# Designing a minibinder for integration host factor

The target is integration host factor from Actinomycetota.

Target sequence: MSTPSLTELRDDIARLCDDVSSGRVAIQAVFDAVDDESAPLCNNYVYVVKLIERLPNVGKVKARRILSDMSLTERSHLSDLTPEQRSLIIEQVTRS

Starting minibinder sequence: SNEEKKKTLEWLAEQYEVIVKLVKNNDEDLAADFEFVLDQVAKRVSKDLNKYKKKIKKLIKKDDFKKALVIFKKYKKAVEKDLQ

Here is the predicted structure of the unmutated complex.
């Protein structure tokens, strides 16, 4: 198994974010896979803010507010989240 | 093996050039790029190079990617010495 390039990593992250924003992949499924070794490698490096900011009822400002309220940053990864933080984020981004 | 070491060095050289370009363009996503490369190289080196990793990680937390690149170049040279 070869190691992906940075270009491939960035492309995979962009594709993941596109899949989440389009609804092709549920944000819950990405969060649930955080400790799954079979999950794509890029999931370890994507920022949570990038996963949620393009969701229809979120946007860039609300995404950052959600994270800052939990003492998280624009640099927070999925692995930085406690199970409670993951649940709270999902609740807030799926509210209409 | 020598083939695995050669592939690691070639891969690192390629990613180093990508990071140089990203630093020159003031890319906002650079912290993840540094972290990824450091993680992958750490799996393949025998020497303890954590002093470089710690310095780079501290600098990327401060968004000082130009200084992080200076240390990363030194890290790359240390990796090259370990794997030659």
């Amino acid at each position: 198994m070869s190691t992906p390039s940075l270009t491939e990593l960035r492309d995979d992250i962009a594709r993941l974010c596109d899949d989440v924003s389009s609804g092709r992949v549920a944000i819950q499924a990405v969060f649930d896979a955080v400790d799954d070794e079979s999950a794509p490698l890029c999931n370890n490096y994507v920022y949570v803010v990038k996963l949620i900011e393009r969701l229809p009822n979120v946007g860039k400002v609300k995404a950052r507010r959600i994270l800052s309220d939990m003492s998280l940053t624009e640099r927070s990864h999925l692995s930085d989240l406690t199970p409670e933080q993951r649940s709270l984020i999902i609740e807030q981004v799926t509210r209409s | 093996s020598n083939e695995e070491k050669k592939k690691t060095l070639e891969w690192l050289a390629e990613q180093y050039e990508v990071i140089v370009k990203l630093v020159k363009n003031n890319d906002e996503d650079l912290a993840a790029d540094f972290e990824f490369v450091l993680d992958q190289v750490a799996k393949r080196v025998s020497k303890d190079l954590n002093k470089y990793k710690k310095k780079i990680k501290k600098l990327i937390k401060k968004d000082d990617f130009k200084k992080a690149l200076v240390i990363f170049k030194k890290y790359k040279k240390a990796v090259e010495k370990d794997l030659q």

Every structure here, and every change in binding, is a computer prediction rather than a measurement.

1. What happens if the binder's loop takes the swap Asp29→Gly? The modelled interaction gets weaker. Aspartate only grazes the target's Arg10 and Lys50, and glycine only grazes Arg10 and Tyr47, so contacts explain little. Losing a negative charge near basic residues may matter, as may a floppier loop.

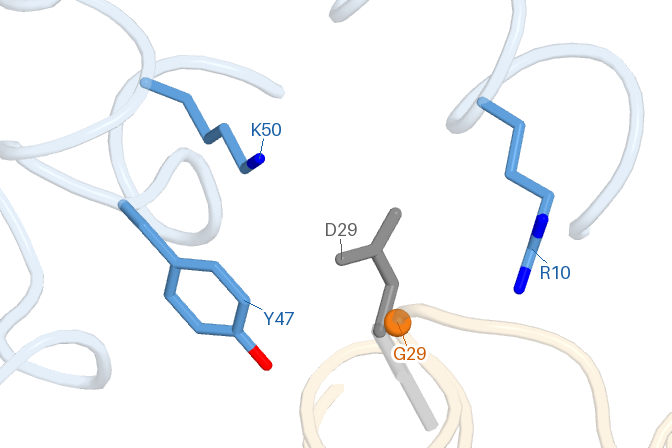
Asp29→Gly beside the target's Arg10, Tyr47 and Lys50, with the old side chain gray, the new one orange and target residues blue. In every panel, a dashed line is a polar contact in that particular model; only those that persist from model to model count as bonds in the text.

2. How does the binder fare with Thr8→Ile in helix 1 and Phe36→Tyr in helix 2? The pair is predicted to be severely damaging. Thr8 has no steady contact, whereas Phe36 nestles among the target's Thr3, Pro4, Leu6, Leu9, Leu41 and Tyr45. The mutant cannot be placed reliably on the target, and neither swap can be singled out.

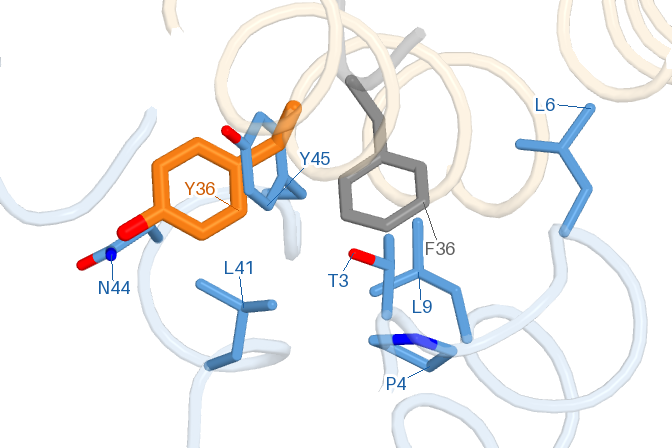
Phe36→Tyr, laid onto the earlier design's pose, among the target's Pro4, Leu6, Leu9, Leu41 and Tyr45.

3. What about Glu35→Ile with Gln40→Asp, both in helix 2? The modelled interaction gets much weaker. Isoleucine still rests against the target's Tyr45 but cannot make glutamate's hydrogen bond to His77, while Asp40 keeps contact with the target's Thr3 and adds a hydrogen bond. The binder's Ala31 and Asp39 also lose packing. The missing His77 bond is a plausible cause, though two things change at once.

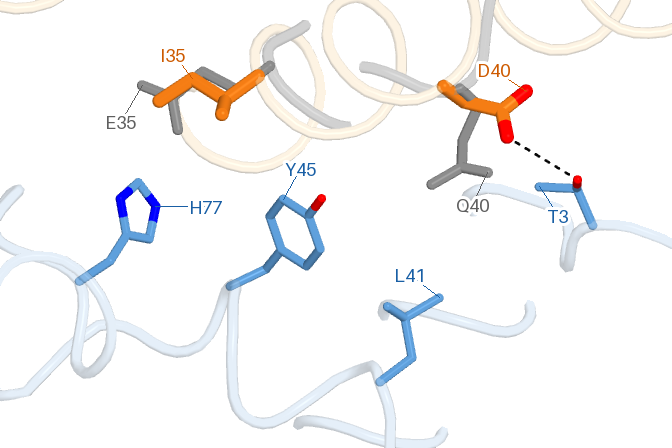
Glu35→Ile and Gln40→Asp with the target's Thr3, Leu41, Tyr45 and His77.

4. Does one extra methylene in the loop, Asp27→Glu, make a difference? It is predicted to be highly damaging. Asp27 forms a salt bridge with the target's Arg10, and the mutant has no dependable pose to compare. Since the charge is unchanged, side-chain length or loop shape may be what counts.

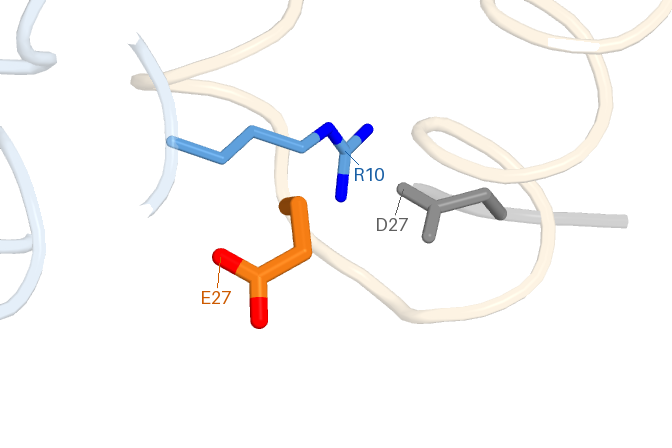
Asp27→Glu, laid onto the earlier design's pose, next to the target's Arg10.

5. What does Val37→Phe do in helix 2? The modelled interaction becomes far weaker. Valine lies against the target's Leu6, but phenylalanine finds no lasting contact, and a new hydrogen bond from the binder's Glu35 to the target's Tyr47 does not compensate. The ring may fit poorly in a space shaped for a compact, branched side chain.

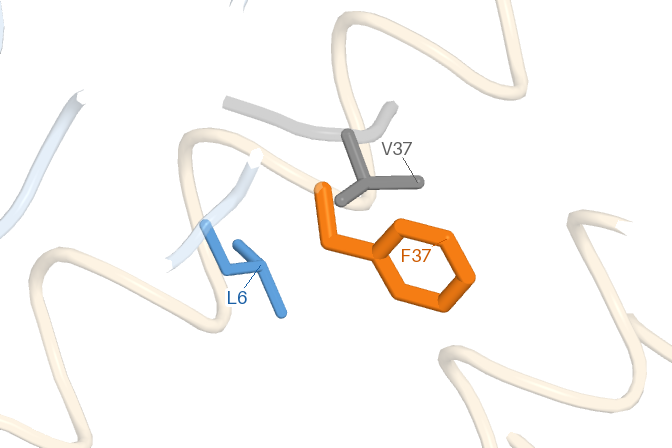
Val37→Phe near the target's Leu6.

6. Suppose we combine Val18→Ala in helix 1 with Ala31→Pro in helix 2? This is predicted to be damaging. Alanine hardly reaches the target's Leu6, which valine packs against, while proline keeps the contact with the target's Arg75. The binder's Lys7 also picks up the target's Met1. Thinner hydrophobic cover on Leu6 could explain the loss, but so could proline's backbone constraints.

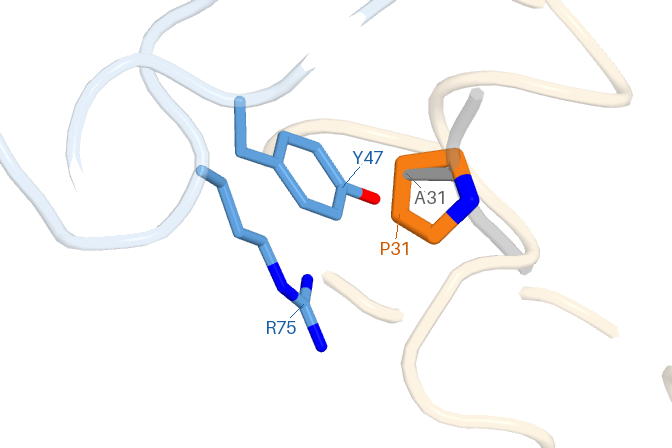
Ala31→Pro with the target's Tyr47 and Arg75.

7. Where do Gln15→His in helix 1 and Asp39→Thr in helix 2 take us? To a much weaker modelled interaction. Gln15 packs against the target's Ser5 and Leu6 and hydrogen-bonds to the Leu6 backbone, while Asp39 both touches and hydrogen-bonds to the target's Tyr45. Two polar attachments change together, and with no trustworthy pose we cannot tell which matters more.

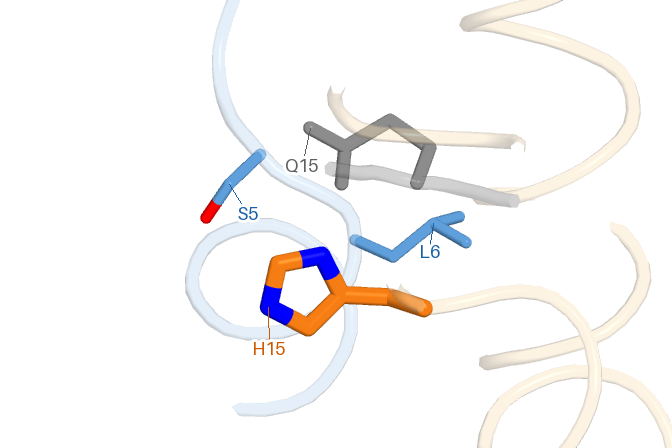
Gln15→His, laid onto the earlier design's pose, by the target's Ser5 and Leu6.

8. And Ala32→Val in helix 2, together with Asp63→Asn in a loop? The pair is predicted to be advantageous, and this mutant becomes the best design so far, with both swaps carried forward. Valine keeps alanine's packing and backbone hydrogen bond with the target's Tyr47, perhaps offering the ring more nonpolar surface. Asn63 holds the target's Arg75 by a hydrogen bond in place of a salt bridge. Either swap could be responsible.

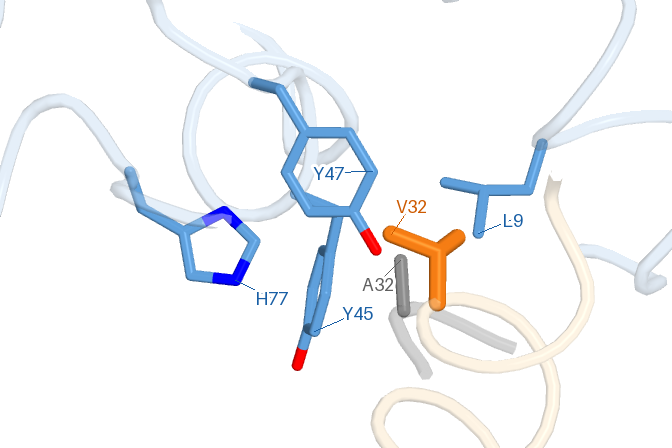
Ala32→Val among the target's Leu9, Tyr45, Tyr47 and His77.

9. What follows from Glu35→Leu in helix 2? The modelled interaction weakens sharply. Glutamate packs against the target's Tyr45 and His77 and hydrogen-bonds to the histidine, whereas leucine merely brushes both. The binder's Ala31 and Ile60 also let go of the target's Arg75. This single swap suggests that a polar tip at position 35 secures this side of the interface.

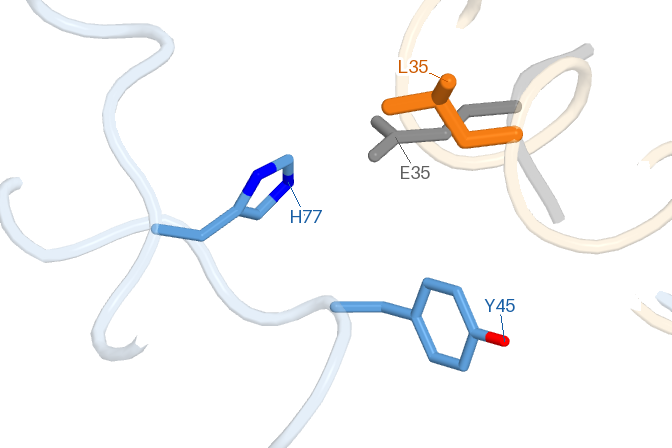
Glu35→Leu with the target's Tyr45 and His77.

10. How do two tyrosines behave, Leu30→Tyr in the loop and Glu35→Tyr in helix 2? They are predicted to be very damaging. Leu30 only skims the target's Arg10, while Glu35 engages the target's Tyr45 and His77, and the mutant settles into no reliable pose. That fits a need for glutamate at 35, although bulk at 30 may contribute.

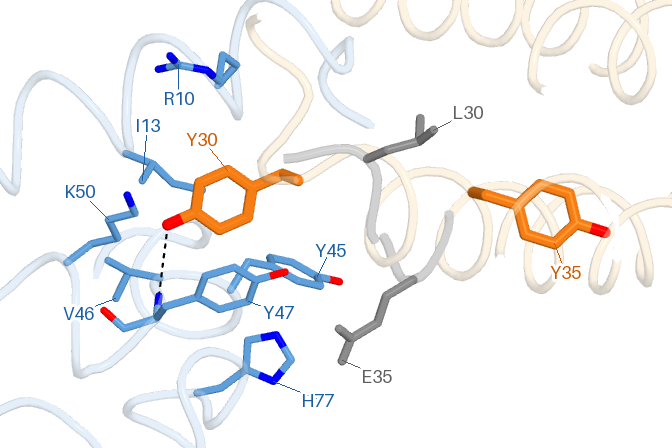
Leu30→Tyr and Glu35→Tyr with target residues including Arg10, Tyr45, Tyr47 and His77.

11. What if the side chain in helix 2 shrinks, Val37→Ala? The modelled interaction gets far weaker. Alanine loses the target's Leu6, and the binder's Trp11 and Gln15 lose their hydrogen bonds to the target's backbone at Pro4 and Leu6. A new salt bridge from the binder's Lys61 to the target's Asp80 is no remedy. With both larger and smaller replacements costly, valine may be the right size to keep helices 1 and 2 in position.

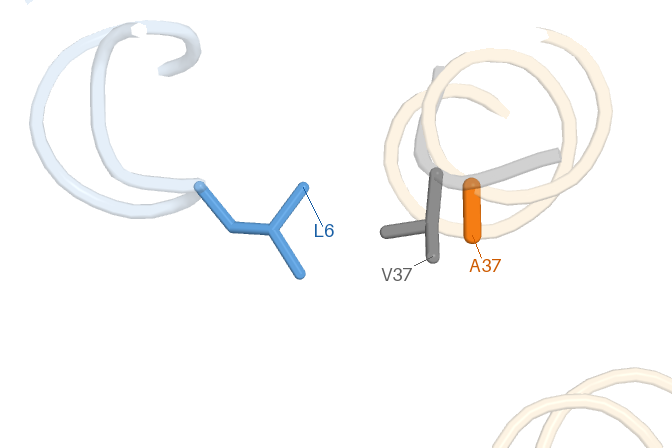
Val37→Ala near the target's Leu6.

12. What does Phe36→Tyr do on its own? The modelled interaction gets stronger, and Tyr36 joins Val32 and Asn63 in the best design so far. The ring still packs against the target's Leu6, Leu9, Leu41 and Tyr45, and now hydrogen-bonds to the Pro4 backbone, presumably through its hydroxyl. The binder's Trp11 and Arg44 gain hydrogen bonds to the target's Thr3, though Gln15 and Val37 lose packing on Leu6. The gain probably comes from a better grip on the target's N-terminal segment. Mutant 2 contained this same swap, so a damaging pair need not condemn each member.

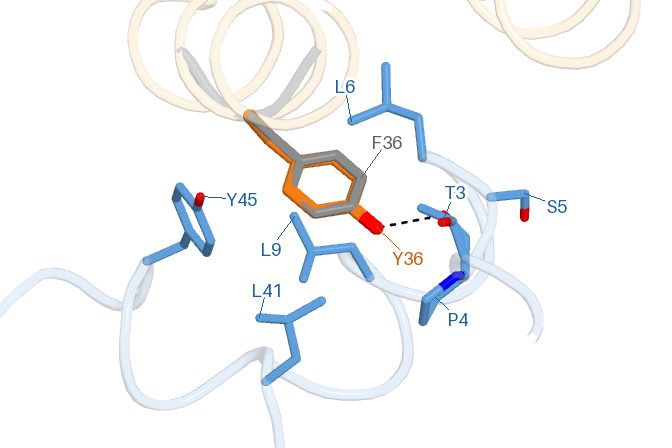
Phe36→Tyr among the target's Thr3, Pro4, Leu6, Leu9, Leu41 and Tyr45.

13. How does helix 3 respond to Ile60→Val? The swap is predicted to be tolerated, with no real change, so Ile60 stays. Both residues hydrogen-bond to the target's Arg75 through their backbone, which probably explains why one methyl group matters so little.

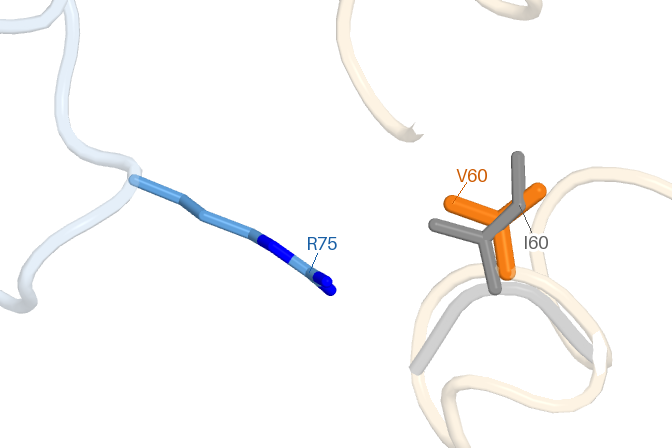
Ile60→Val beside the target's Arg75.

14. What comes of Lys5→Arg and Gln15→Asn, both in helix 1? The modelled interaction stays about level, and neither swap is kept. Binder position 5 has no steady contact either way. Asparagine preserves the hydrogen bond to the target's Leu6 backbone and the packing on Ser5, and both it and the binder's Val37 now touch Leu6. Apparently either amide can do this job.

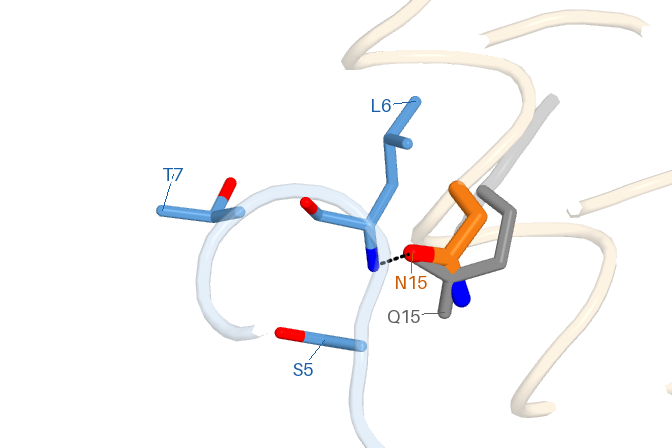
Gln15→Asn with the target's Ser5, Leu6 and Thr7.

15. What about Thr8→Ile alone in helix 1? It is predicted to be tolerated without benefit, and Thr8 remains. Isoleucine reaches the target's Met1, where threonine has no lasting partner, but the binder's Val32 loses packing on the target's Tyr47 and Arg44 loses its bond to Thr3. This mutant carries both swaps of mutant 2 and differs from it only by Val32 and Asn63, so the surrounding sequence appears to matter greatly.

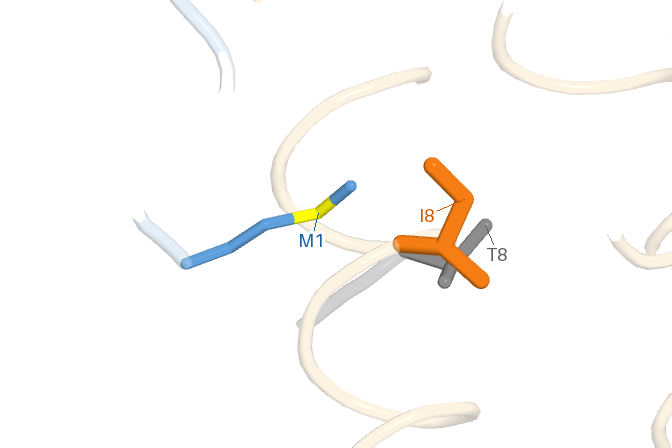
Thr8→Ile next to the target's Met1.

16. What is the effect of Asp29→Ser in the loop? The modelled interaction weakens. In the best design so far, Asp29 forms a salt bridge with the target's Arg75, while serine only brushes Arg10. The binder's Asp27 also replaces Glu28 as a salt-bridge partner of that Arg10. Serine and glycine both remove a negative charge, which suggests that this basic patch favors an acid here.

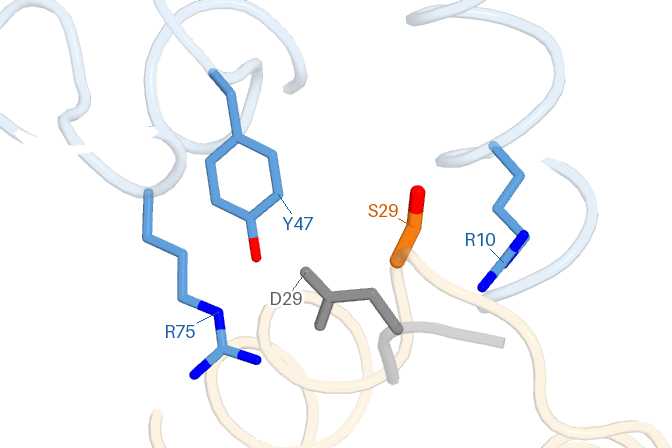
Asp29→Ser with the target's Arg10, Tyr47 and Arg75.

17. What if Thr8→Ile is paired with Asp27→His in the loop? The combination is predicted to be strongly damaging. Ile8 scarcely meets the target's Met1. His27 hydrogen-bonds to the target's Arg10, although Asp27 now has no steady contact, but the binder's Glu28 loses its salt bridge there, and Glu35 and Asp39 lose packing on the target's Tyr45. Because Ile8 alone is tolerated, histidine is the likelier cause. Together with mutant 4, this hints that Asp27 helps shape the loop.

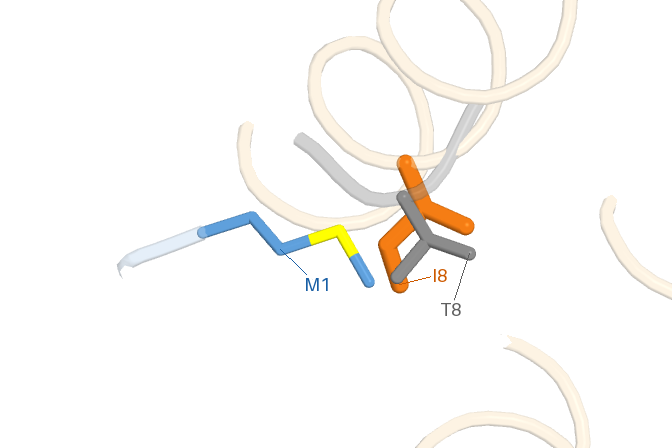
Thr8→Ile by the target's Met1.

18. What happens with Asp33→Gly in helix 2? The modelled interaction is essentially unchanged, and Asp33 is retained. Glycine gives up the salt bridge to the target's Arg10 and most of the contact with Leu6, and the binder's Ile19 and Leu22 lose packing too. The loop's acids may compensate: Asp27 takes over from Glu28 at the target's Arg10, Asp29 packs against it, and Glu28 pairs with the target's Lys50.

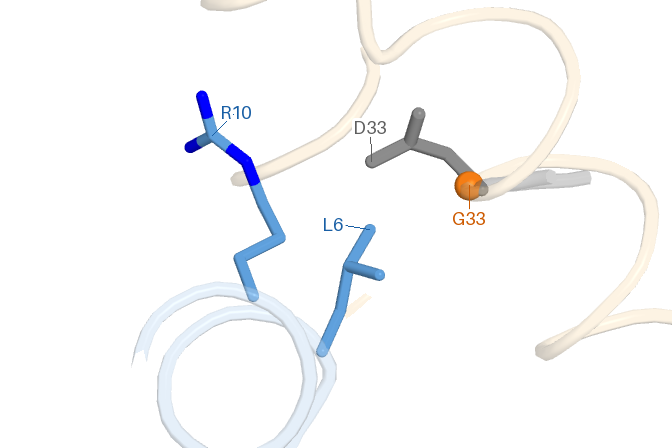
Asp33→Gly with the target's Leu6 and Arg10.

19. How does Tyr36→Leu play out in helix 2? It is predicted to be heavily damaging. Leucine still touches the target's Leu6, Leu9 and Tyr45, but misses Leu41 and cannot hydrogen-bond to the Pro4 backbone. The binder's Trp11 also loses its backbone bonds to the target's Thr3 and Pro4, and new loop salt bridges to Arg10 do not make up for it. This pocket seems to need an aromatic ring's reach as well as hydrophobicity.

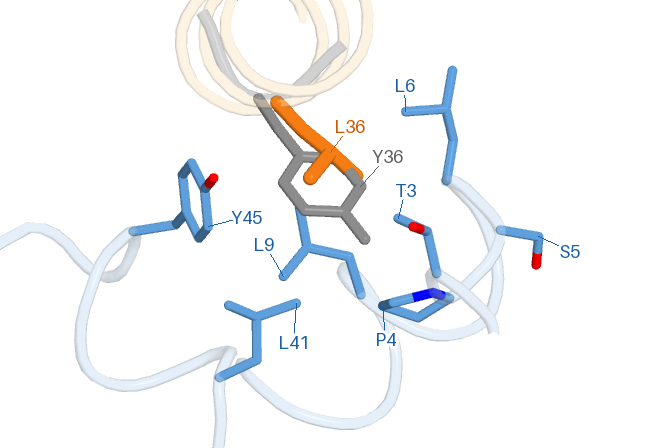
Tyr36→Leu among the target's Thr3, Pro4, Leu6, Leu9, Leu41 and Tyr45.

The best design overall is mutant 12, which carries Ala32→Val, Phe36→Tyr and Asp63→Asn. Its modelled interaction is far stronger than the starting design's, and its interface is predicted with confidence.

Final sequence: SNEEKKKTLEWLAEQYEVIVKLVKNNDEDLAVDFEYVLDQVAKRVSKDLNKYKKKIKKLIKKNDFKKALVIFKKYKKAVEKDLQ

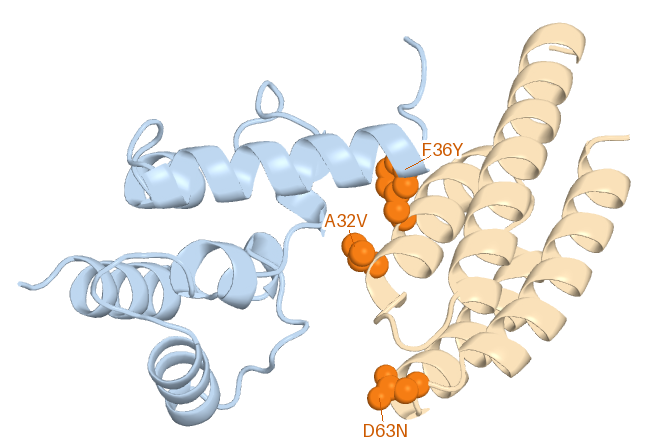
The final complex, with the target pale blue, the binder pale orange and the side chains that differ from the start as orange spheres.

So what does this target want from a binder? The predictions favor an aromatic residue at binder position 36, best of all tyrosine, filling the pocket of the target's Leu6, Leu9, Leu41 and Tyr45 and bonding to the Pro4 backbone. Around it, they favor valine at 37, hydrophobic side chains at 18 and 19 against the target's Leu6, and Trp11 with an amide at 15 to hydrogen-bond to the target's N-terminal backbone.

On the other side, they favor the binder's Glu35 bonding to the target's His77, with Val32 and Asp39 against the target's tyrosines. Val32 and Asn63 are supported only as a pair. Facing the target's Arg10 and Arg75, they favor an acidic loop that keeps aspartate at 27 and 29, while binder positions 5, 8, 33 and 60 show some latitude. The swaps to avoid, as modelled, are those that put a hydrophobic side chain at 35, resize Val37, remove the ring at 36, or replace Asp27 or Asp29.